The target is a STAS/SEC14 domain-containing protein from Aquimarina.

Target sequence: MIATYDLDFCHIQIYNDYLVVTMNEGITVVPEHQNIMPGLVEQHFKNKPFVYISNRIHSYSVNPTTHLKSSKIENLIGIAVVSDNTLQKNQTKIEKAFFSKAFEYFTTMEEALQWKDSMIKNHSH

Starting nanobody, numbered sequentially rather than by an antibody scheme: EVQLVESGGGVVQPGGSLRLSCVASRIDFSRNVFAWYRQTPGNQRDWLATIFSAGTTNYADSVKGRFTVSRDNAKNTVYLQMNSLRPEDTALYYCRDLNGRYWGQGTLVTVSS

Predicted complex (target, then binder):
Amino acid sequence: MIATYDLDFCHIQIYNDYLVVTMNEGITVVPEHQNIMPGLVEQHFKNKPFVYISNRIHSYSVNPTTHLKSSKIENLIGIAVVSDNTLQKNQTKIEKAFFSKAFEYFTTMEEALQWKDSMIKNHSH
Amino acid sequence: EVQLVESGGGVVQPGGSLRLSCVASRIDFSRNVFAWYRQTPGNQRDWLATIFSAGTTNYADSVKGRFTVSRDNAKNTVYLQMNSLRPEDTALYYCRDLNGRYWGQGTLVTVSS
């Protein structure tokens, strides 16, 4: 773990080729929440591919149009959702339609990290 | 202990400008990421702007184009330049260290008609 950030709506953990975002209990994620992403990308992932892992351990809502904004981040190559909650599984099906790159659902962080490794390997030269 | 001290608040007419300062102590200022928030009575704190250690900035849509965040690592200070102020900008303004859990005590900005 390289760095952490505490925002008013989430906690962010930074790693070499991925970040883990844990949204706070009871929030609604909207496109404005992505406004911090260009700065994070410039500081930690400049000119290299990375994966965003959504660790959904709390109850919250996502406005799926948020992912249209995320799609514009050139070196974000995929989003993984980690949850064992069937409501979150159904929500991610809707969200996937709004993200133009790889978007996958997993029940464990281990599976998401294996997927992240595959995505980075297949992308990097 | 870590301290964040905001200053520069005051009373200003609509259309006016103010510059807020946040001086940080007992922190690795040059590596840390800072943000400005504001709070009106009865509401949660709203994020306004973030400045990263490399100088990259991000803004909430409500203040983009009017507010500018900057930093001076030699003075351990973060600034918020507020232009074209409106009555709805009246609030208590806070700075925050996003790498830690530290808030300042706030500085009051009043924009009176």
């Amino acid at each position: 773990m390289i760095a952490t950030y505490d925002l008013d709506f989430c906690h962010i953990q930074i790693y070499n080729d991925y970040l883990v975002v844990t949204m706070n209990e009871g929030i609604t994620v909207v496109p404005e929440h992505q406004n911090i992403m260009p700065g994070l990308v410039e500081q930690h992932f400049k000119n290299k591919p990375f994966v965003y892992i959504s660790n959904r351990i709390h109850s919250y809502s996502v406005n799926p149009t948020t992912h249209l904004k995320s799609s514009k981040i050139e070196n974000l190559i995929g989003i993984a959702v980690v949850s064992d909650n069937t409501l979150q599984k159904n929500q991610t099906k809707i969200e996937k339609a709004f993200f133009s790159k790889a978007f996958e659902y997993f029940t464990t962080m281990e599976e998401a990290l294996q997927w992240k490794d595959s995505m980075i390997k297949n992308h990097s030269h | 202990e870590v301290q964040l001290v905001e200053s520069g608040g005051g009373v200003v007419q609509p259309g006016g400008s103010l510059r807020l300062s946040c001086v940080a102590s007992r922190i690795d200022f040059s590596r840390n990421v800072f943000a400005w928030y504001r709070q009106t009575p009865g509401n949660q704190r709203d994020w306004l702007a973030t400045i990263f250690s490399a100088g990259t900035t991000n803004y909430a849509d409500s203040v983009k184009g009017r507010f500018t965040v900057s930093r001076d690592n030699a003075k351990n200070t973060v600034y918020l330049q507020m232009n074209s102020l409106r009555p709805e900008d009246t609030a208590l303004y806070y700075c925050r260290d996003l790498n830690g859990r530290y808030w300042g005590q706030g500085t009051l900005v009043t924009v009176s008609s």

All structures and binding effects here are computer predictions, not measurements.

## Candidate 1

Binder Asn58 lies in CDR2, with unknown contacts because the starting design has no reliable placement on the target. Is p.Asn58Asp a gain, a loss or a wash?

Prediction: A loss. The added negative charge leaves the placement uncertain, so contacts cannot explain the result.

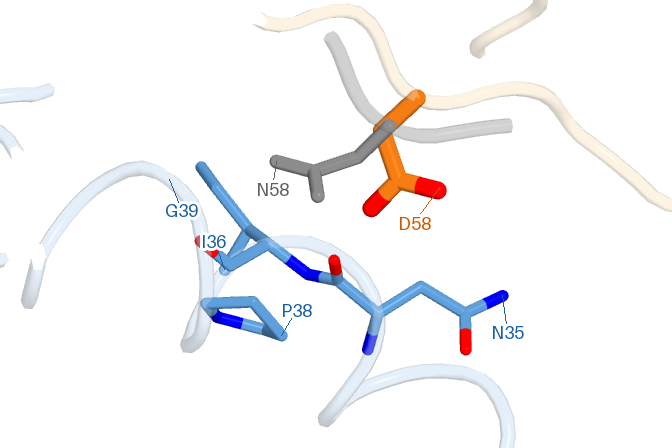
p.Asn58Asp near target Asn35 and Ile36, with the old side chain gray, the new one orange and target residues blue. Throughout, dashed lines are the polar contacts of just the one model drawn; the text follows the consensus of the predictions, so the two can differ.

## Candidate 2

Binder Phe52 and Asn58, in CDR2, have no established partners. After p.Phe52Tyr and p.Asn58Ser, does the nanobody attach better?

Prediction: No, it attaches less well. The pose stays unresolved, and the effects of the added hydroxyl and the shortened side chain cannot be separated.

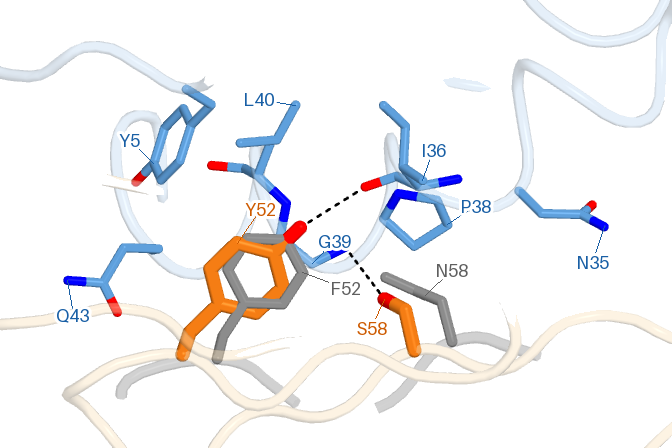
p.Phe52Tyr and p.Asn58Ser with target Asn35, Ile36, Gly39 and Leu40.

## Candidate 3

What binder Val33, in CDR1, touches is uncertain. Does p.Val33Met send binding up, down or leave it flat?

Prediction: Down. The longer, more flexible side chain yields no dependable pose from which to read a cause.

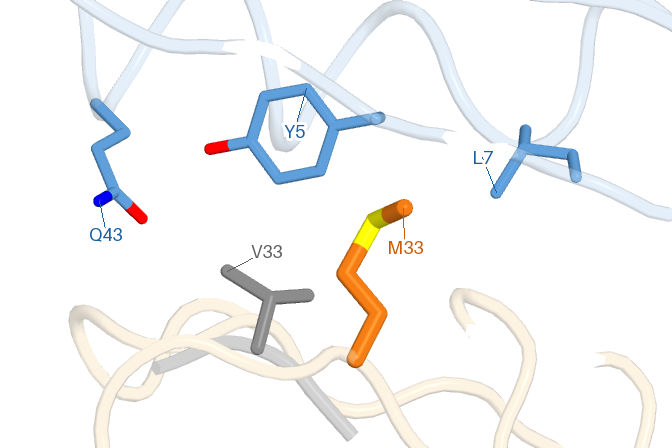
p.Val33Met with target Tyr5, Leu7 and Gln43.

## Candidate 4

Neither Tyr59 in CDR2 nor Asn99 in CDR3 has known contacts. Do p.Tyr59Val and p.Asn99Thr weaken or strengthen the binder's grip?

Prediction: They weaken it. Both introduce beta-branched residues, but the complex remains too uncertain to show why the pair fares worse.

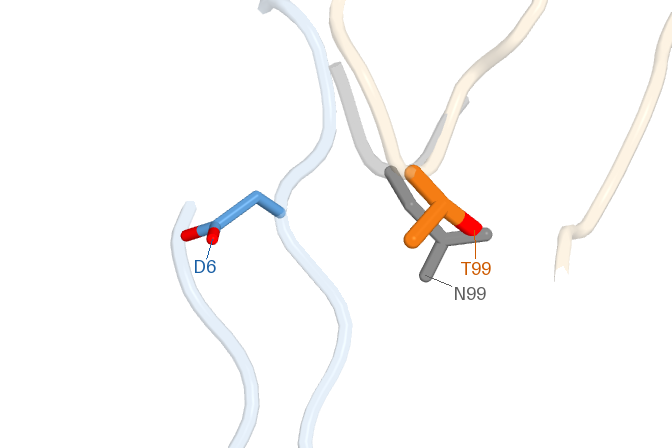
p.Asn99Thr near target Asp6, with the old binder overlaid on the new pose.

## Candidate 5

Binder Val33 in CDR1 and Leu98 in CDR3 have no defined partners. Are p.Val33His and p.Leu98Met together a gain, a loss or a wash?

Prediction: A loss. Again, no trustworthy placement emerges to suggest a reason.

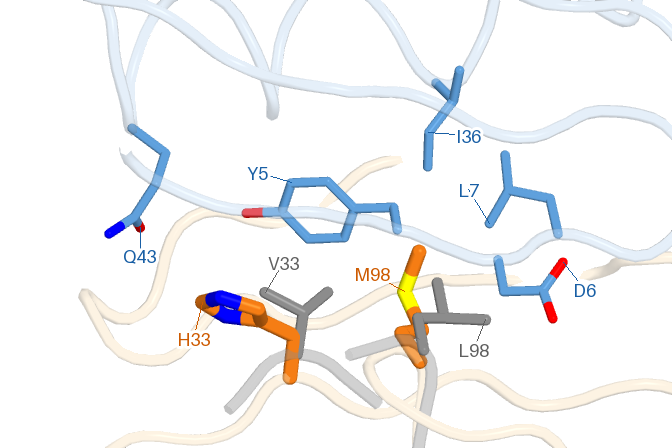
p.Val33His and p.Leu98Met with target Tyr5, Asp6 and Leu7.

## Candidate 6

The substitution p.Phe52Ile trades a CDR2 aromatic ring, its contacts unresolved, for a branched aliphatic group. Does the binder attach better?

Prediction: No, about as before. With neither version reliably docked, this says little about what the position needs in a formed interface. The starting sequence remains the working design.

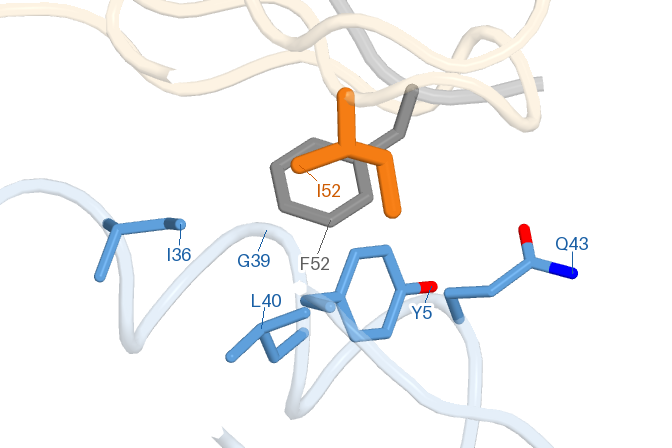
p.Phe52Ile with target Ile36, Gly39 and Leu40.

## Candidate 7

Binder Thr50 is a small, polar CDR2 residue without established contacts. Up, down or flat: how does p.Thr50Tyr affect binding?

Prediction: Up, by a wide margin. The nanobody now takes a well-defined pose, with Tyr50 against Asn35 and Ile36 on a target helix. The large ring probably reaches nonpolar surface that threonine cannot cover. This becomes the working design.

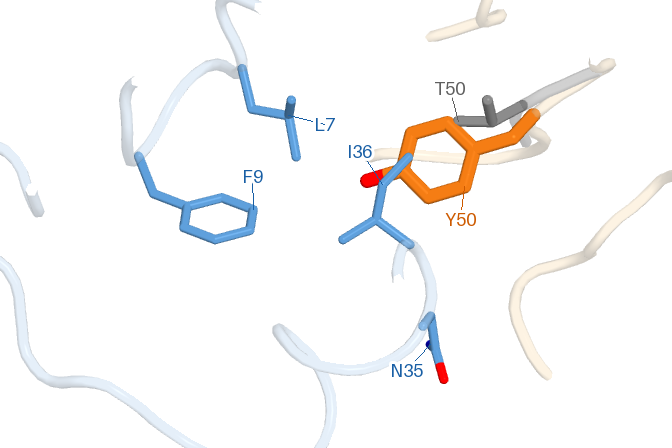
p.Thr50Tyr with target Leu7, Phe9, Asn35 and Ile36.

## Candidate 8

In CDR2, Tyr50 rests on target Asn35 and Ile36, while binder Phe52 covers target Ile36, Gly39 and Leu40. Gain, loss or wash for p.Tyr50Met with p.Phe52Ala?

Prediction: A large loss. The defined pose disappears. Removing both rings likely strips away much of the packing on the helix, though neither substitution's share is isolated.

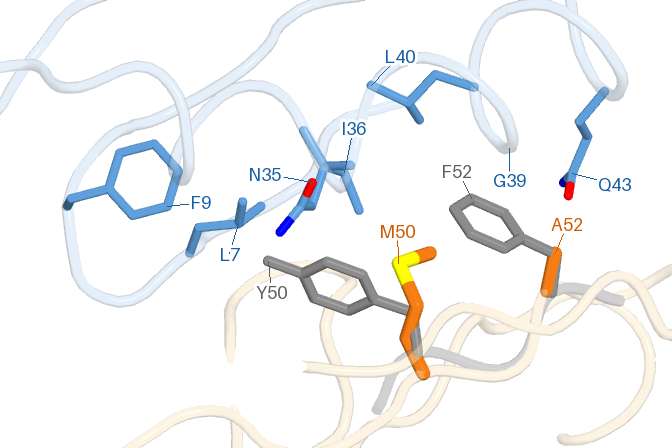
p.Tyr50Met and p.Phe52Ala overlaid on the earlier pose, with target Asn35, Ile36, Gly39 and Leu40.

## Candidate 9

Binder Asn58 only grazes target Asn35, Pro38 and Gly39, and Arg96 in CDR3 hydrogen-bonds to the backbone of target Asp6. After p.Asn58Ile and p.Arg96Lys, does the binder attach better?

Prediction: Yes, it does. Ile58 sits against target Asn35, and Lys96 keeps the backbone bond while adding a salt bridge to Asp6. Framework Trp47 also meets target Glu32. Closer packing, the charge pair or both may be responsible. Both substitutions join the working design.

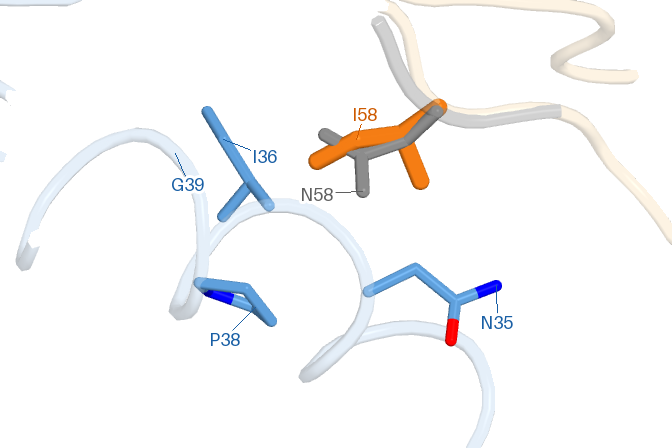
p.Asn58Ile with target Asn35, Ile36, Pro38 and Gly39.

## Candidate 10

Binder Tyr50 now leans on target Ile36, and binder Ile58 on target Asn35. Do p.Tyr50Val and p.Ile58Pro weaken or strengthen the grip?

Prediction: They weaken it greatly. Val50 scarcely reaches Ile36, and binder Trp47 loses target Glu32 and Asn35. Pro58 contacts Asn35 and Ile36, and new interactions appear elsewhere, without compensating. The missing ring is a plausible cause, although proline may also strain the backbone.

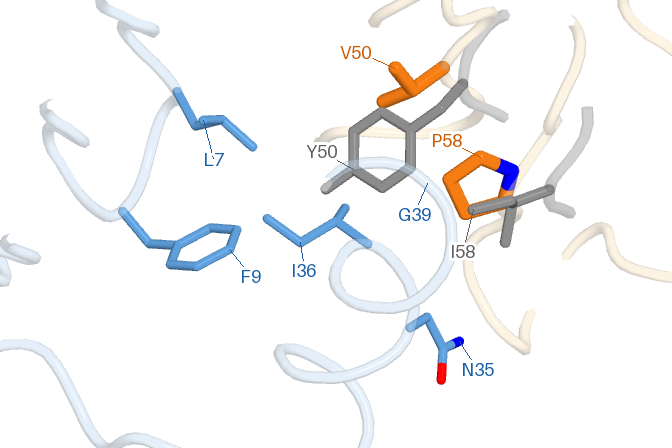
p.Tyr50Val and p.Ile58Pro with target Asn35 and Ile36.

## Candidate 11

Binder Ile58 touches target Asn35, while binder Lys96 holds target Asp6 by a hydrogen bond and a salt bridge. With p.Ile58Leu and p.Lys96Thr, is binding up, down or flat?

Prediction: Sharply down. The pose shifts, Leu58 lies against target Leu7 and Ile36, and Thr96 finds no lasting partner. Binder Val33 leaves target Tyr5 for Gln43, and framework Tyr37 loses target Asp8. Short, neutral threonine cannot form the salt bridge, which may loosen this side, but leucine's different shape could also drive the shift.

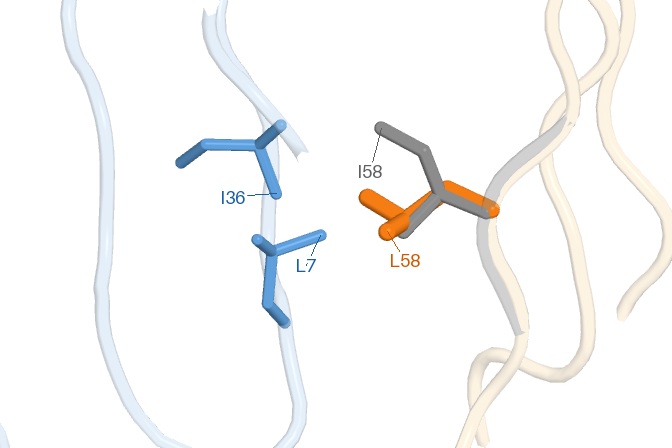
p.Ile58Leu near target Leu7 and Ile36, with the old binder overlaid on the new pose.

## Candidate 12

Val33 in CDR1 nestles against target Tyr5, and Ser53 in CDR2 hydrogen-bonds to target Gln43. Are p.Val33Met and p.Ser53Asn a gain, a loss or a wash?

Prediction: A heavy loss, with no reliable pose left. Both replacements are larger and may crowd their sites. Methionine alone is also unfavorable in candidate 3, though in a different background.

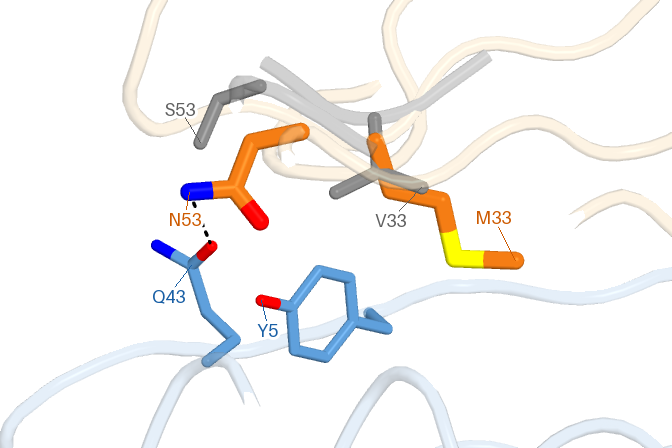
p.Val33Met and p.Ser53Asn with target Tyr5 and Gln43.

## Candidate 13

Binder Phe52 lies across target Ile36, Gly39 and Leu40. After p.Phe52Asn, does the nanobody attach better?

Prediction: No, far less well. This substitution alone makes the placement uncertain. Glycine's lack of a side chain probably leaves a hollow between hydrophobic neighbors, which suits a bulky nonpolar group better than a small amide.

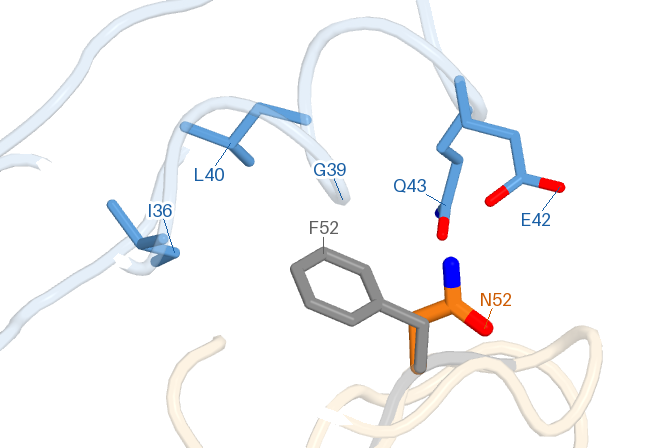
p.Phe52Asn overlaid on the earlier pose, with target Ile36, Gly39 and Leu40.

## Candidate 14

Arg101 in CDR3 rests against target Asp6. Does p.Arg101Val weaken or strengthen the grip?

Prediction: Neither, it is essentially unchanged. Val101 only brushes Asp6, and binder Trp47 loses target Glu32, suggesting that both contacts matter little. The working design keeps arginine.

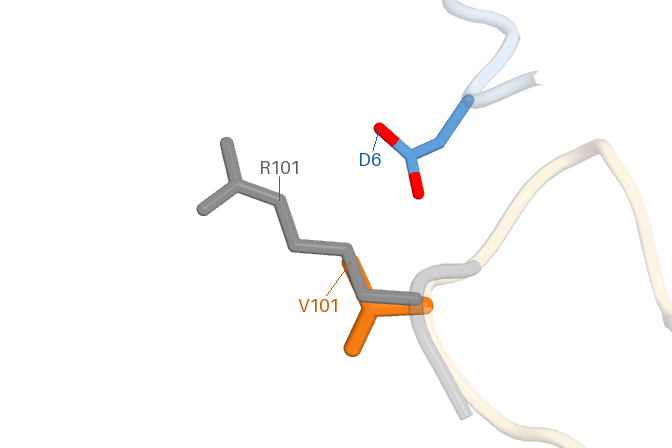
p.Arg101Val with target Asp6.

## Candidate 15

Neither Asn32 in CDR1 nor Ala54 in CDR2 consistently touches the target. Up, down or flat: where do p.Asn32Arg and p.Ala54Ile take binding?

Prediction: Up. Ile54 settles against target Glu42 and Gln43, while Arg32 has no stable partner. Binder Trp47 and Asn99 lose their packing with target Glu32 and Tyr5, respectively. Isoleucine may help by covering the methylene groups of those long polar side chains, but it is not tested alone. Both substitutions enter the working design.

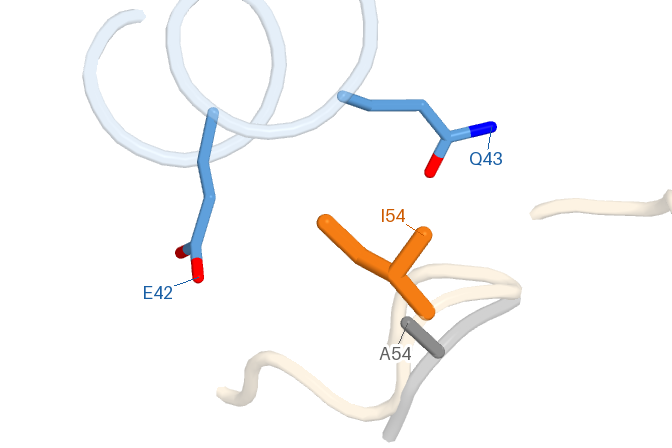
p.Ala54Ile with target Glu42 and Gln43.

## Candidate 16

Binder Ile54 contacts target Glu42 and Gln43, and Asn99 in CDR3 hydrogen-bonds to the backbone of target Thr4. Gain, loss or wash for p.Ile54Met with p.Asn99Tyr?

Prediction: A large loss. Met54 merely skims Gln43, Tyr99 makes only faint contact with target Thr4 and Asp6, and binder Lys96 loses its salt bridge. Poorer helix packing and disrupted CDR3 bonding could each contribute.

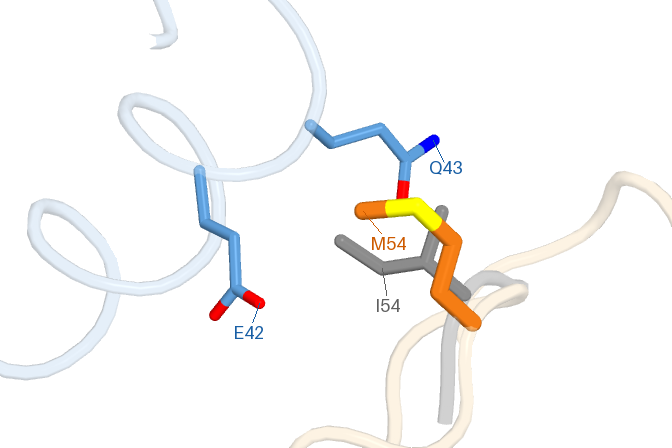
p.Ile54Met with target Glu42 and Gln43.

## What the target wants

The best design overall is candidate 15, carrying p.Asn32Arg, p.Thr50Tyr, p.Ala54Ile, p.Asn58Ile and p.Arg96Lys. It has a confidently modelled interface and is predicted to bind far better than the start.

Final sequence: EVQLVESGGGVVQPGGSLRLSCVASRIDFSRRVFAWYRQTPGNQRDWLAYIFSIGTTIYADSVKGRFTVSRDNAKNTVYLQMNSLRPEDTALYYCKDLNGRYWGQGTLVTVSS

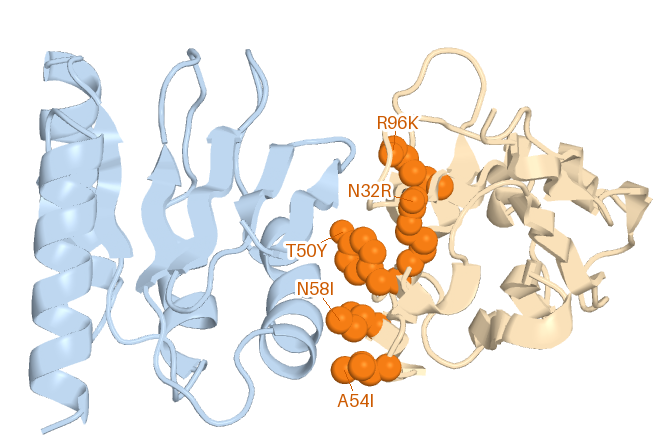
The final complex, with the target pale blue, the binder pale orange and side chains that differ from the start as orange spheres.

The predictions favor a largely hydrophobic CDR2 face against the target's helical stretch from Asn35 to Gln43. Binder Tyr50 and Phe52 have the clearest support, each from a single substitution: they supply large rings around target Ile36. Isoleucines at binder positions 54 and 58 extend this face, though their evidence comes from paired changes. Small hydroxyl-bearing Ser53 and Thr56 bond to target Gln43 and Glu42, respectively, and framework Trp47 rests on target Asn35.

Along target Thr4 to Asp8, the favored contacts are more polar. Binder Lys96 pairs its positive charge with Asp6, Leu98 and Asn99 bond to the target backbone, and framework Tyr37 bonds to Asp8. Compact binder Val33 fits against target Tyr5.

The predictions disfavor a small polar residue at binder position 52. They also disfavor combinations that remove the ring at 50, take the charge from 96, enlarge 33 and 53, or pair methionine at 54 with tyrosine at 99.